The target is the dinitrogenase iron-molybdenum cofactor biosynthesis protein from Clostridia.

Target sequence: MKKIAVPTDGDNVAQHFGRCPQYTIVEADGDEIKSKELIENPGHKPGFLPKYLNERNVDVVLAGGMGRRAKDLFDQNGIESETGVTGVVDEAIEEYLAGNLDAEGDICDHDEHDCDH

Starting nanobody, numbered sequentially along its chain: QVQLVETGGGLVQPGGSLRLSCAASGFVFSLRRMGWARQVPGKGLEWVSYIYSRGTAKYQSSVKGRFTISRDNAKSTVYLQMNSLKPEDTAVYYCARPVGVPLDFGGSVGMAYWGQGTQVTVSS

Structure prediction before any mutation:
Amino acid sequence: MKKIAVPTDGDNVAQHFGRCPQYTIVEADGDEIKSKELIENPGHKPGFLPKYLNERNVDVVLAGGMGRRAKDLFDQNGIESETGVTGVVDEAIEEYLAGNLDAEGDICDHDEHDCDH
Amino acid sequence: QVQLVETGGGLVQPGGSLRLSCAASGFVFSLRRMGWARQVPGKGLEWVSYIYSRGTAKYQSSVKGRFTISRDNAKSTVYLQMNSLKPEDTAVYYCARPVGVPLDFGGSVGMAYWGQGTQVTVSS
Repeated sequence: MKKIAVPTDGDNVAQHFGRCPQYTIVEADGDEIKSKELIENPGHKPGFLPKYLNERNVDVVLAGGMGRRAKDLFDQNGIESETGVTGVVDEAIEEYLAGNLDAEGDICDHDEHDCDH
Repeated sequence: QVQLVETGGGLVQPGGSLRLSCAASGFVFSLRRMGWARQVPGKGLEWVSYIYSRGTAKYQSSVKGRFTISRDNAKSTVYLQMNSLKPEDTAVYYCARPVGVPLDFGGSVGMAYWGQGTQVTVSS
């Protein structure tokens, strides 16, 4: 059983991991979705959301974008995270479970020197 | 085992209506997006309409305003109400549960669990 969290804005994957109105929480067994829950964002203080999701036993986060700190916290807790995820939440989850998710986002390590070339 | 069984096809005159039904089993229906595709003679298989788990519906441009997709999660059933039918709507209509591919109306239908299909014929 795998637990997947998706930052959610209406029907869509939210652009920002921590500044979304809701999270979709899915439990899946292989490619079969067993449960789906929509929860309100409990808050967006630095470091809070990765700890909150870890305490809820989330295994995977699928997000449009996230900061380096959030990514590091997910890595430290053994939570897989995919960035560059866009479109409808249903599609993203189903694509992930099928091994077909096309997530091409990178974590921007904000350094003006790297970004000005 | 995923099973999808379509009913409601038939012969109808231009301007008529039909309602297709698809009974689903073998999965948690309320949590999956569902769709209708059709095989038009001389064309490939194409998406007609799909409905997300939360109820948002999408339609191919040629059927928008004439067709309505809906779902009844208590009965594990998806419907396609087809109004103002035209001869070009003649096709085998398939109920589908998509498997992990983006749905769009201009591309390949991709992988899905399919029903057996139901024939819709629109002619004078």

All structures and outcomes here are computed, so experiments could tell a different story.

## Candidate 1: R32F

The binder's R32, in CDR1, hydrogen-bonds to the backbone of target D31 and rests against target I33 and E94. If R32F were the only difference from the starting design, would predicted binding stay the same?

No, it would decrease. The model cannot place this variant reliably. A phenyl ring has no hydrogen-bond donor and is less flexible than arginine, and either difference could matter.

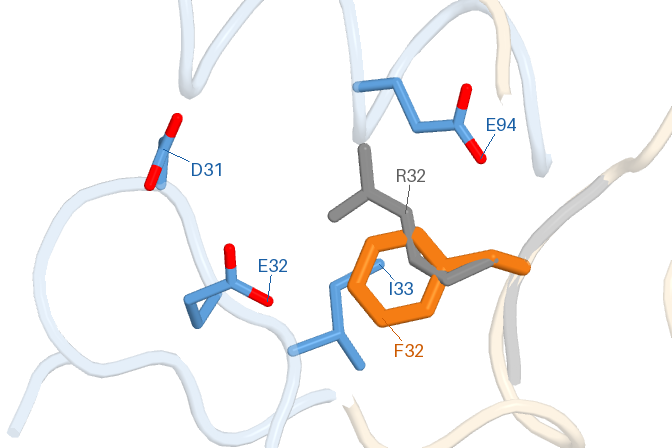
R32F overlaid on the earlier pose near target D31, E32, I33 and E94, with the old side chain gray, the new one orange and target residues blue. Only one of the repeated predictions is pictured each time, with dashes for its possible hydrogen bonds; the text follows the consensus of the predictions, so the two can differ.

## Candidate 2: V28N

The binder's V28, in CDR1, grazes target I33 and K34. Does the V28N variant retain less predicted affinity than the starting design?

Yes, it retains less, and its position on the target is uncertain. A polar amide may be a poor substitute for a small hydrophobic group at this edge of the interface.

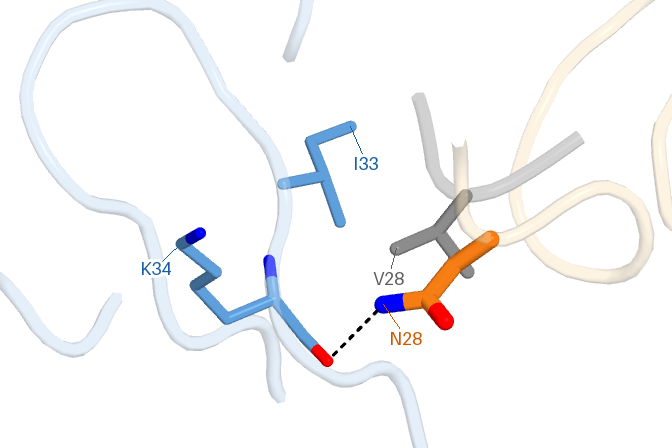
V28N beside target I33 and K34.

## Candidate 3: R33L

The binder's R33, in CDR1, lies against target E91 and E94 and forms salt bridges with both, while its backbone hydrogen-bonds to E94. Would switching to the R33L variant improve our hit?

No, the prediction is a setback, and no convincing complex emerges. Leucine cannot pair with the acidic side chains of this target helix, which probably explains the loss.

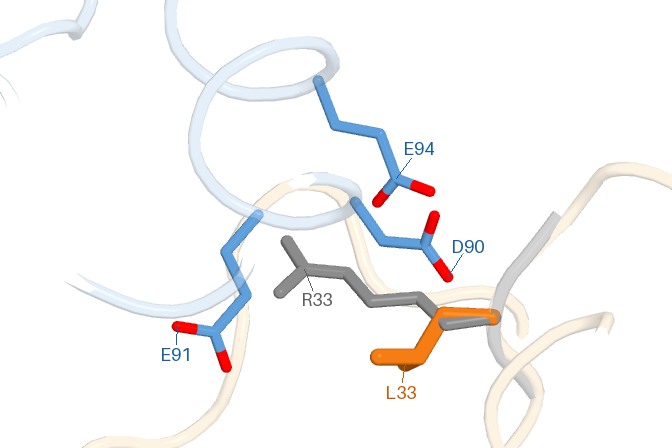
R33L overlaid on the earlier pose, with target D90, E91 and E94.

## Candidate 4: R32Y

The binder still has R32, bonded to the backbone of target D31 and touching target I33 and E94. Suppose someone swaps in R32Y. Is that an upgrade for predicted binding?

No, a downgrade, with no dependable placement. Tyrosine can donate a hydrogen bond yet loses as phenylalanine does, which suggests that a bulky ring is the problem.

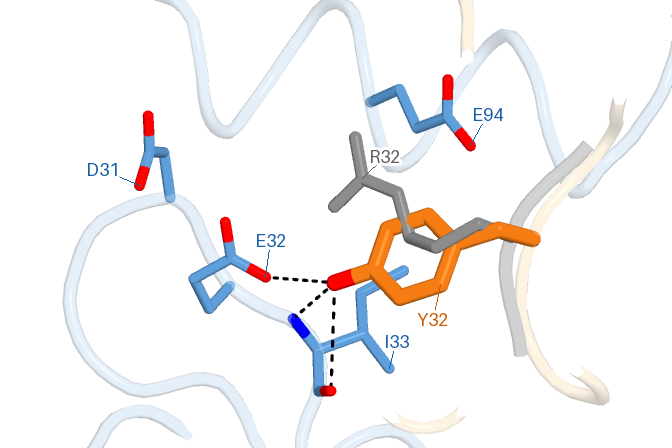
R32Y among target D31, E32, I33 and E94.

## Candidate 5: L103S

The binder's L103, in CDR3, only brushes target E91. Which word fits the L103S variant's predicted binding against that of the start: stronger or weaker?

Stronger. S103 hydrogen-bonds to target E91. Elsewhere, the backbone of binder L31 gains a hydrogen bond to target K36, and that of binder R33 loses its bond to target E94. A small hydroxyl likely suits a neighboring carboxylate better than a greasy side chain does. L103S is carried forward.

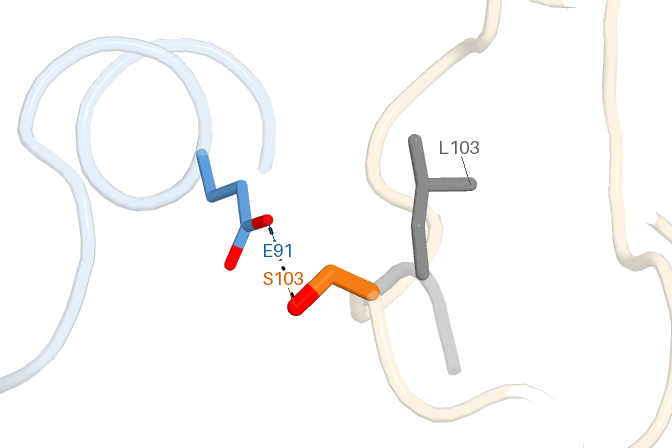
L103S next to target E91.

## Candidate 6: R54S

In the best design so far, R54 of CDR2 hydrogen-bonds to the backbone of target G10 and forms a salt bridge with target D11. In which direction, if any, does R54S move predicted binding?

Upward: it improves. S54 trades those contacts for a hydrogen bond to target D11. Holding a long, flexible arginine in place may cost more than its salt bridge returns. R54S is kept alongside L103S.

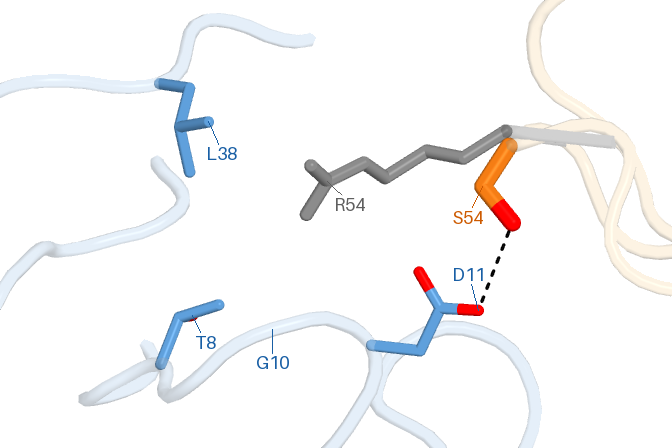
R54S with target T8, G10, D11 and L38.

## Candidate 7: S54N

The binder's new S54 hydrogen-bonds to target D11. If S54N were the only difference from the best design so far, would modelled binding hold steady?

No, it would fall. N54 also bonds to target D11, so the contacts do not explain the drop. Serine, the smallest residue tried here, may simply fit best.

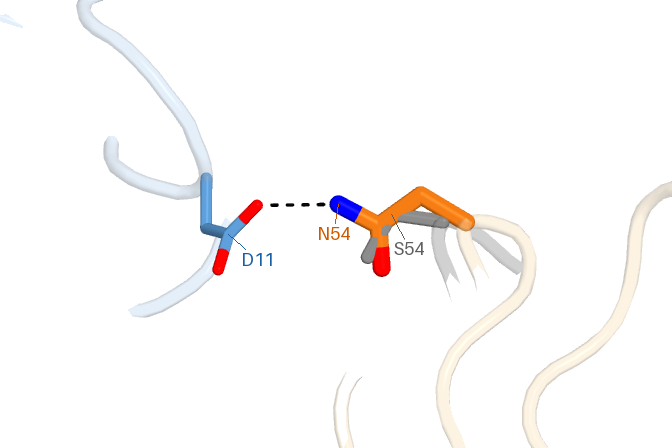
S54N beside target D11.

## Candidate 8: R97H

The binder's R97, in CDR3, forms a salt bridge with target E32. Does the R97H variant keep less computed affinity than the best design so far?

Yes, far less, and the model finds no settled arrangement. Histidine is shorter and mostly uncharged at neutral pH, so it probably cannot sustain the bridge.

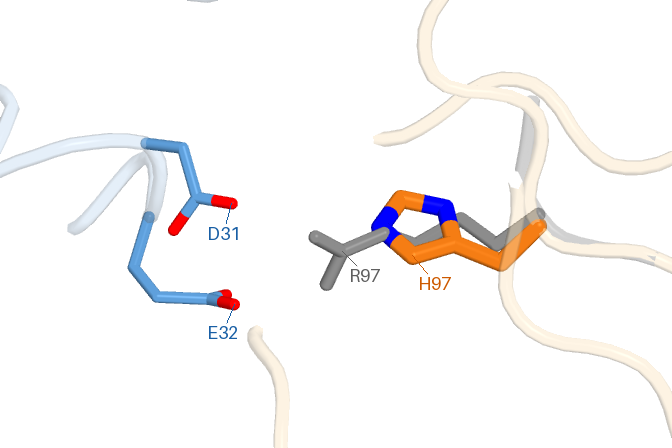
R97H overlaid on the earlier pose, with target D31 and E32.

## Candidate 9: R33Y

The binder's R33 still rests on target E91 and E94 and pairs with their charges. Would trading the best design so far for the R33Y variant improve our hit?

No, it is a large predicted setback. Y33 touches only target E94, and the binder shifts. Its R32 gains a salt bridge with target D31 but leaves target I33. Its Y52 leaves target V88 and D90, and now touches and hydrogen-bonds to target E95. These gains apparently cannot replace the charge pairing at position 33.

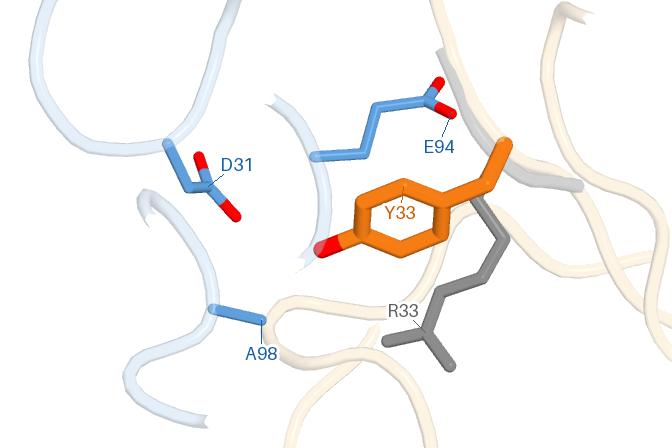
R33Y with the old binder overlaid on the new pose, near target D31, E94 and A98.

## Candidate 10: V28T

Suppose someone makes the change V28T, where the binder's valine lightly touches target I33 and K34. Is that an upgrade for expected binding?

No, a steep downgrade. T28 grazes only target I33, too small a difference to explain the size of the loss. Threonine has nearly valine's shape, so this result and V28N together suggest that polarity is unwelcome here.

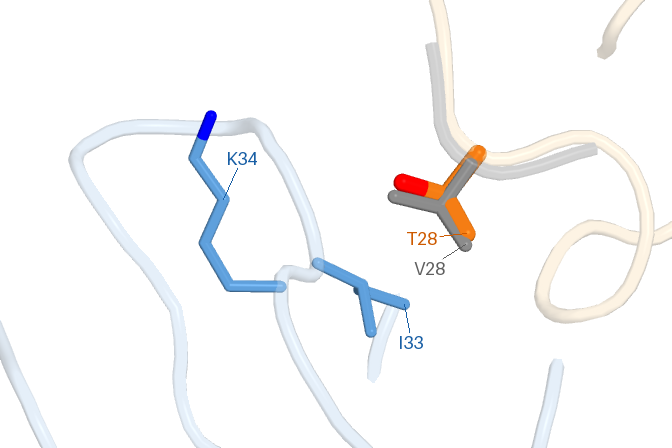
V28T near target I33 and K34.

## Candidate 11: V109P

The binder's V109, in CDR3, has no lasting contact with the target. Is the V109P variant's predicted binding stronger or weaker than that of the best design so far?

Neither; it is about equal. P109 makes no lasting contact either, and the loop seems to tolerate proline's restricted backbone. The change is not kept.

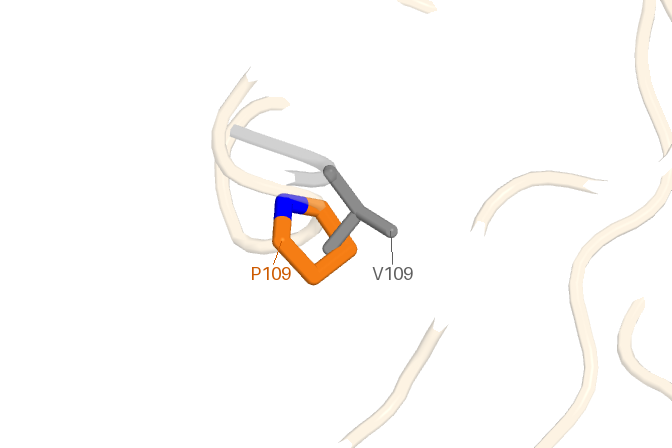
V109P, with no target residue close enough to draw.

## Candidate 12: P98R

The binder's P98, in CDR3, just reaches target E94. Which way, if any, does P98R shift computed binding?

Sharply downward, and the bound geometry is unresolved. A positive charge near glutamate looks attractive, but proline may be setting the shape of CDR3, or there may be no room for arginine.

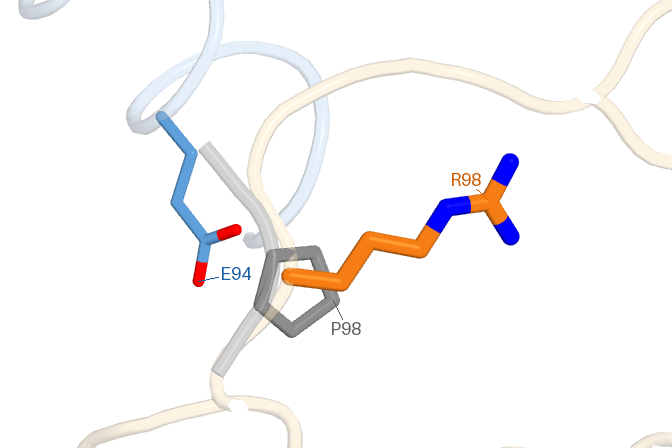
P98R beside target E94.

## Candidate 13: Y52M

The binder's Y52, in CDR2, sits against target V88, D90 and E91 and hydrogen-bonds to E91. With Y52M as the only difference, would predicted binding remain the same?

No, it would drop greatly. No trustworthy placement results. Methionine has neither the broad ring nor the hydroxyl, and either loss could be responsible.

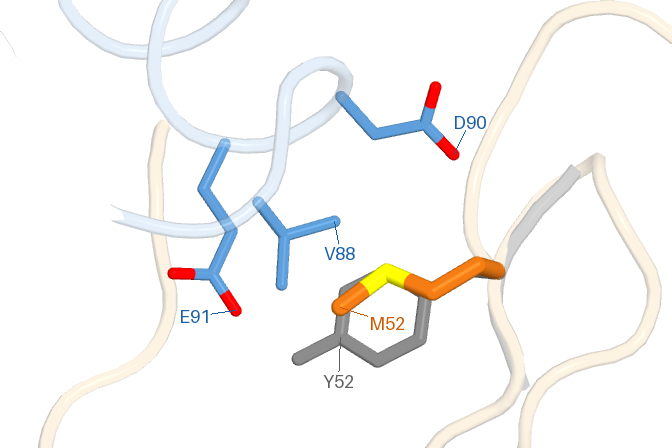
Y52M overlaid on the earlier pose, with target V88, D90 and E91.

## Candidate 14: R33H

R33H replaces the binder arginine that bridges to target E91 and E94. Does this variant retain less predicted affinity than the best design so far?

Yes, much less, and its docking is uncertain. Leucine, tyrosine and histidine all lose here, which points to a need for arginine's reach and positive charge.

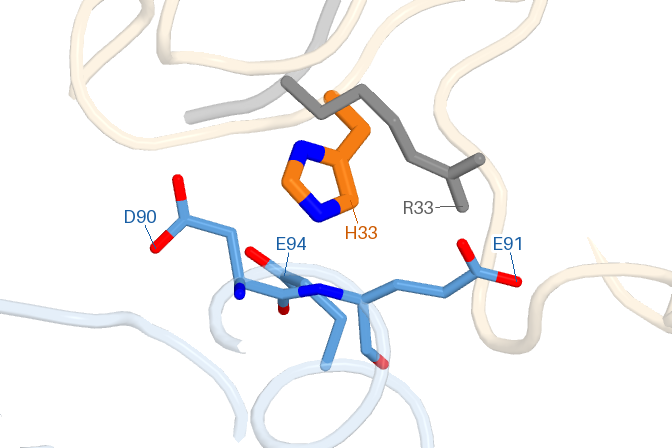
R33H near target D90, E91 and E94.

## Candidate 15: K58L

The binder's K58, in CDR2, makes glancing contact with target V88. Would moving to the K58L variant improve our hit?

No, the model predicts a major setback and cannot seat the binder reliably. So faint a contact does not account for this. Lysine's charge may help at a distance on this acidic surface.

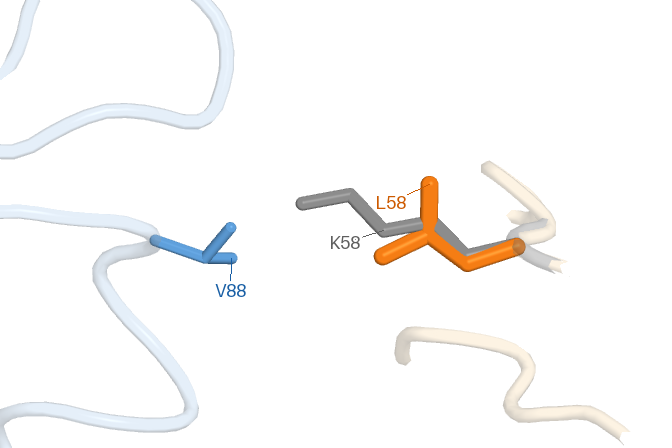
K58L overlaid on the earlier pose, with target V88.

## Candidate 16: P98K

Suppose P98K replaces the binder proline that skims target E94. Would that upgrade modelled binding?

No, it is a severe downgrade, with no clear bound arrangement. Both long cationic residues lose here, supporting the idea that loop shape or space matters more than added charge.

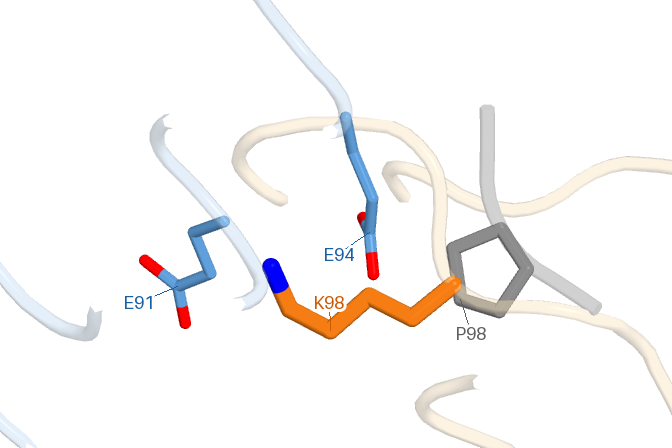
P98K overlaid on the earlier pose, with target E91 and E94.

## Candidate 17: T56V

The binder's T56, in CDR2, hydrogen-bonds to target D11. Does T56V make predicted binding stronger or weaker?

Weaker. V56 merely brushes target D11. Valine keeps threonine's shape but has a methyl in place of the hydroxyl, so the missing hydrogen bond is the likely cause.

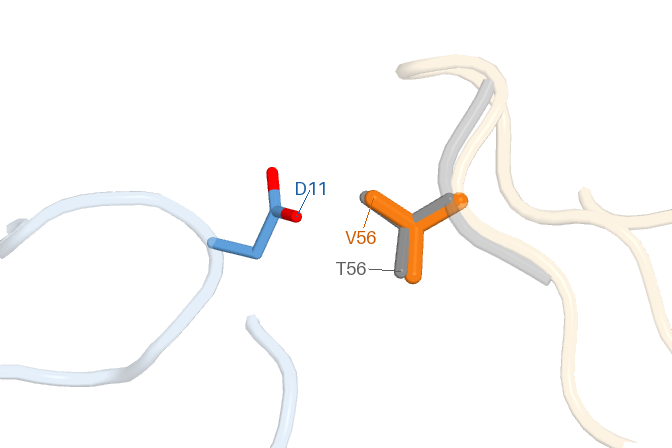
T56V next to target D11.

## Candidate 18: R32N

In the best design so far, R32 hydrogen-bonds to the backbone of target D31 and leans on target I33. In which direction, if any, does R32N take predicted binding?

Upward: it improves. N32 nestles against target E32 and I33 and hydrogen-bonds to the I33 backbone. The binder shifts, bringing its V28 against target K34 and its Y52 against target E94. Binder R33 stops resting on target E91 and E94, loses its E91 salt bridge and gains one with target E95. A compact amide probably suits the backbone of this target strand better than arginine or an aromatic ring, though the rearrangement may contribute too. R32N is kept.

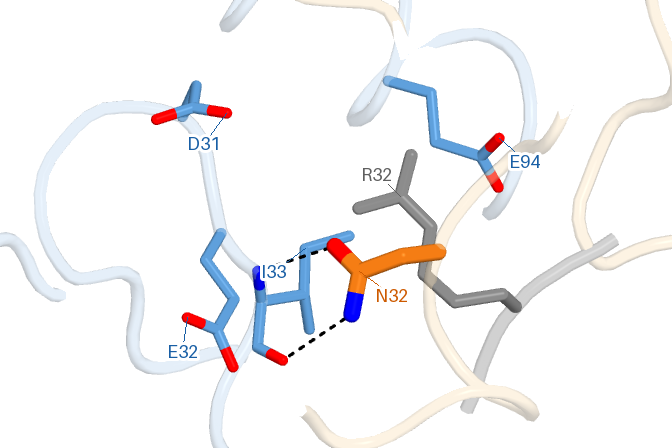
R32N among target D31, E32, I33 and E94.

## What the predictions favor

The best design overall carries R32N, R54S and L103S. It is predicted to bind far better than the start, and its interface is modelled with confidence.

Final sequence: QVQLVETGGGLVQPGGSLRLSCAASGFVFSLNRMGWARQVPGKGLEWVSYIYSSGTAKYQSSVKGRFTISRDNAKSTVYLQMNSLKPEDTAVYYCARPVGVPSDFGGSVGMAYWGQGTQVTVSS

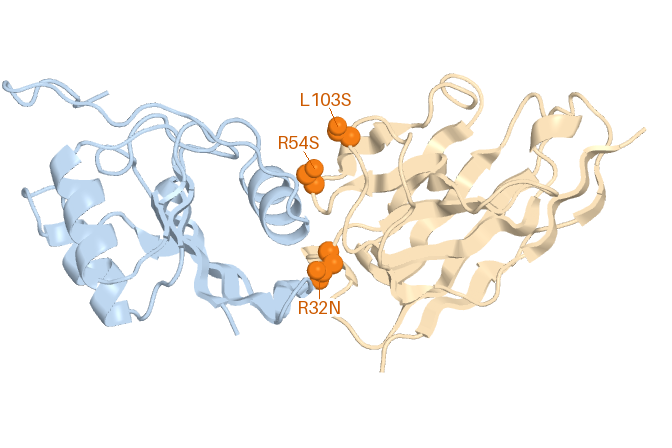
The final complex, with the target pale blue, the binder pale orange and side chains that differ from the start as orange spheres.

The predictions favor a binder that engages both a strand and an acidic helix of the target. Along the strand, binder F27, V28 and L31 supply hydrophobic side chains against target E32 through K36, while the small amide of N32 bonds to the backbone. On the helix, binder Y52 lays its ring against target E91, E94 and E95 and hydrogen-bonds to E95. Small hydroxyl residues suit the nearby CDR2 positions: in the final pose, S53 bonds to target E94, and S54 and T56 to target E91. The backbone of binder V101 also bonds to target N100.

Arginine is favored at binder positions 33 and 97, which end up paired with target E95 and D31, respectively. Serine is preferred to leucine at binder position 103, although it is not among the final contacts.

The changes to avoid in the binder, all judged before the final shift in pose, are aromatic rings at 32, polar residues at 28, and loss of positive charge at 33, 58 or 97. The predictions also disfavor methionine at 52, residues larger than serine at 54, removal of the hydroxyl at 56, and long basic side chains in place of P98.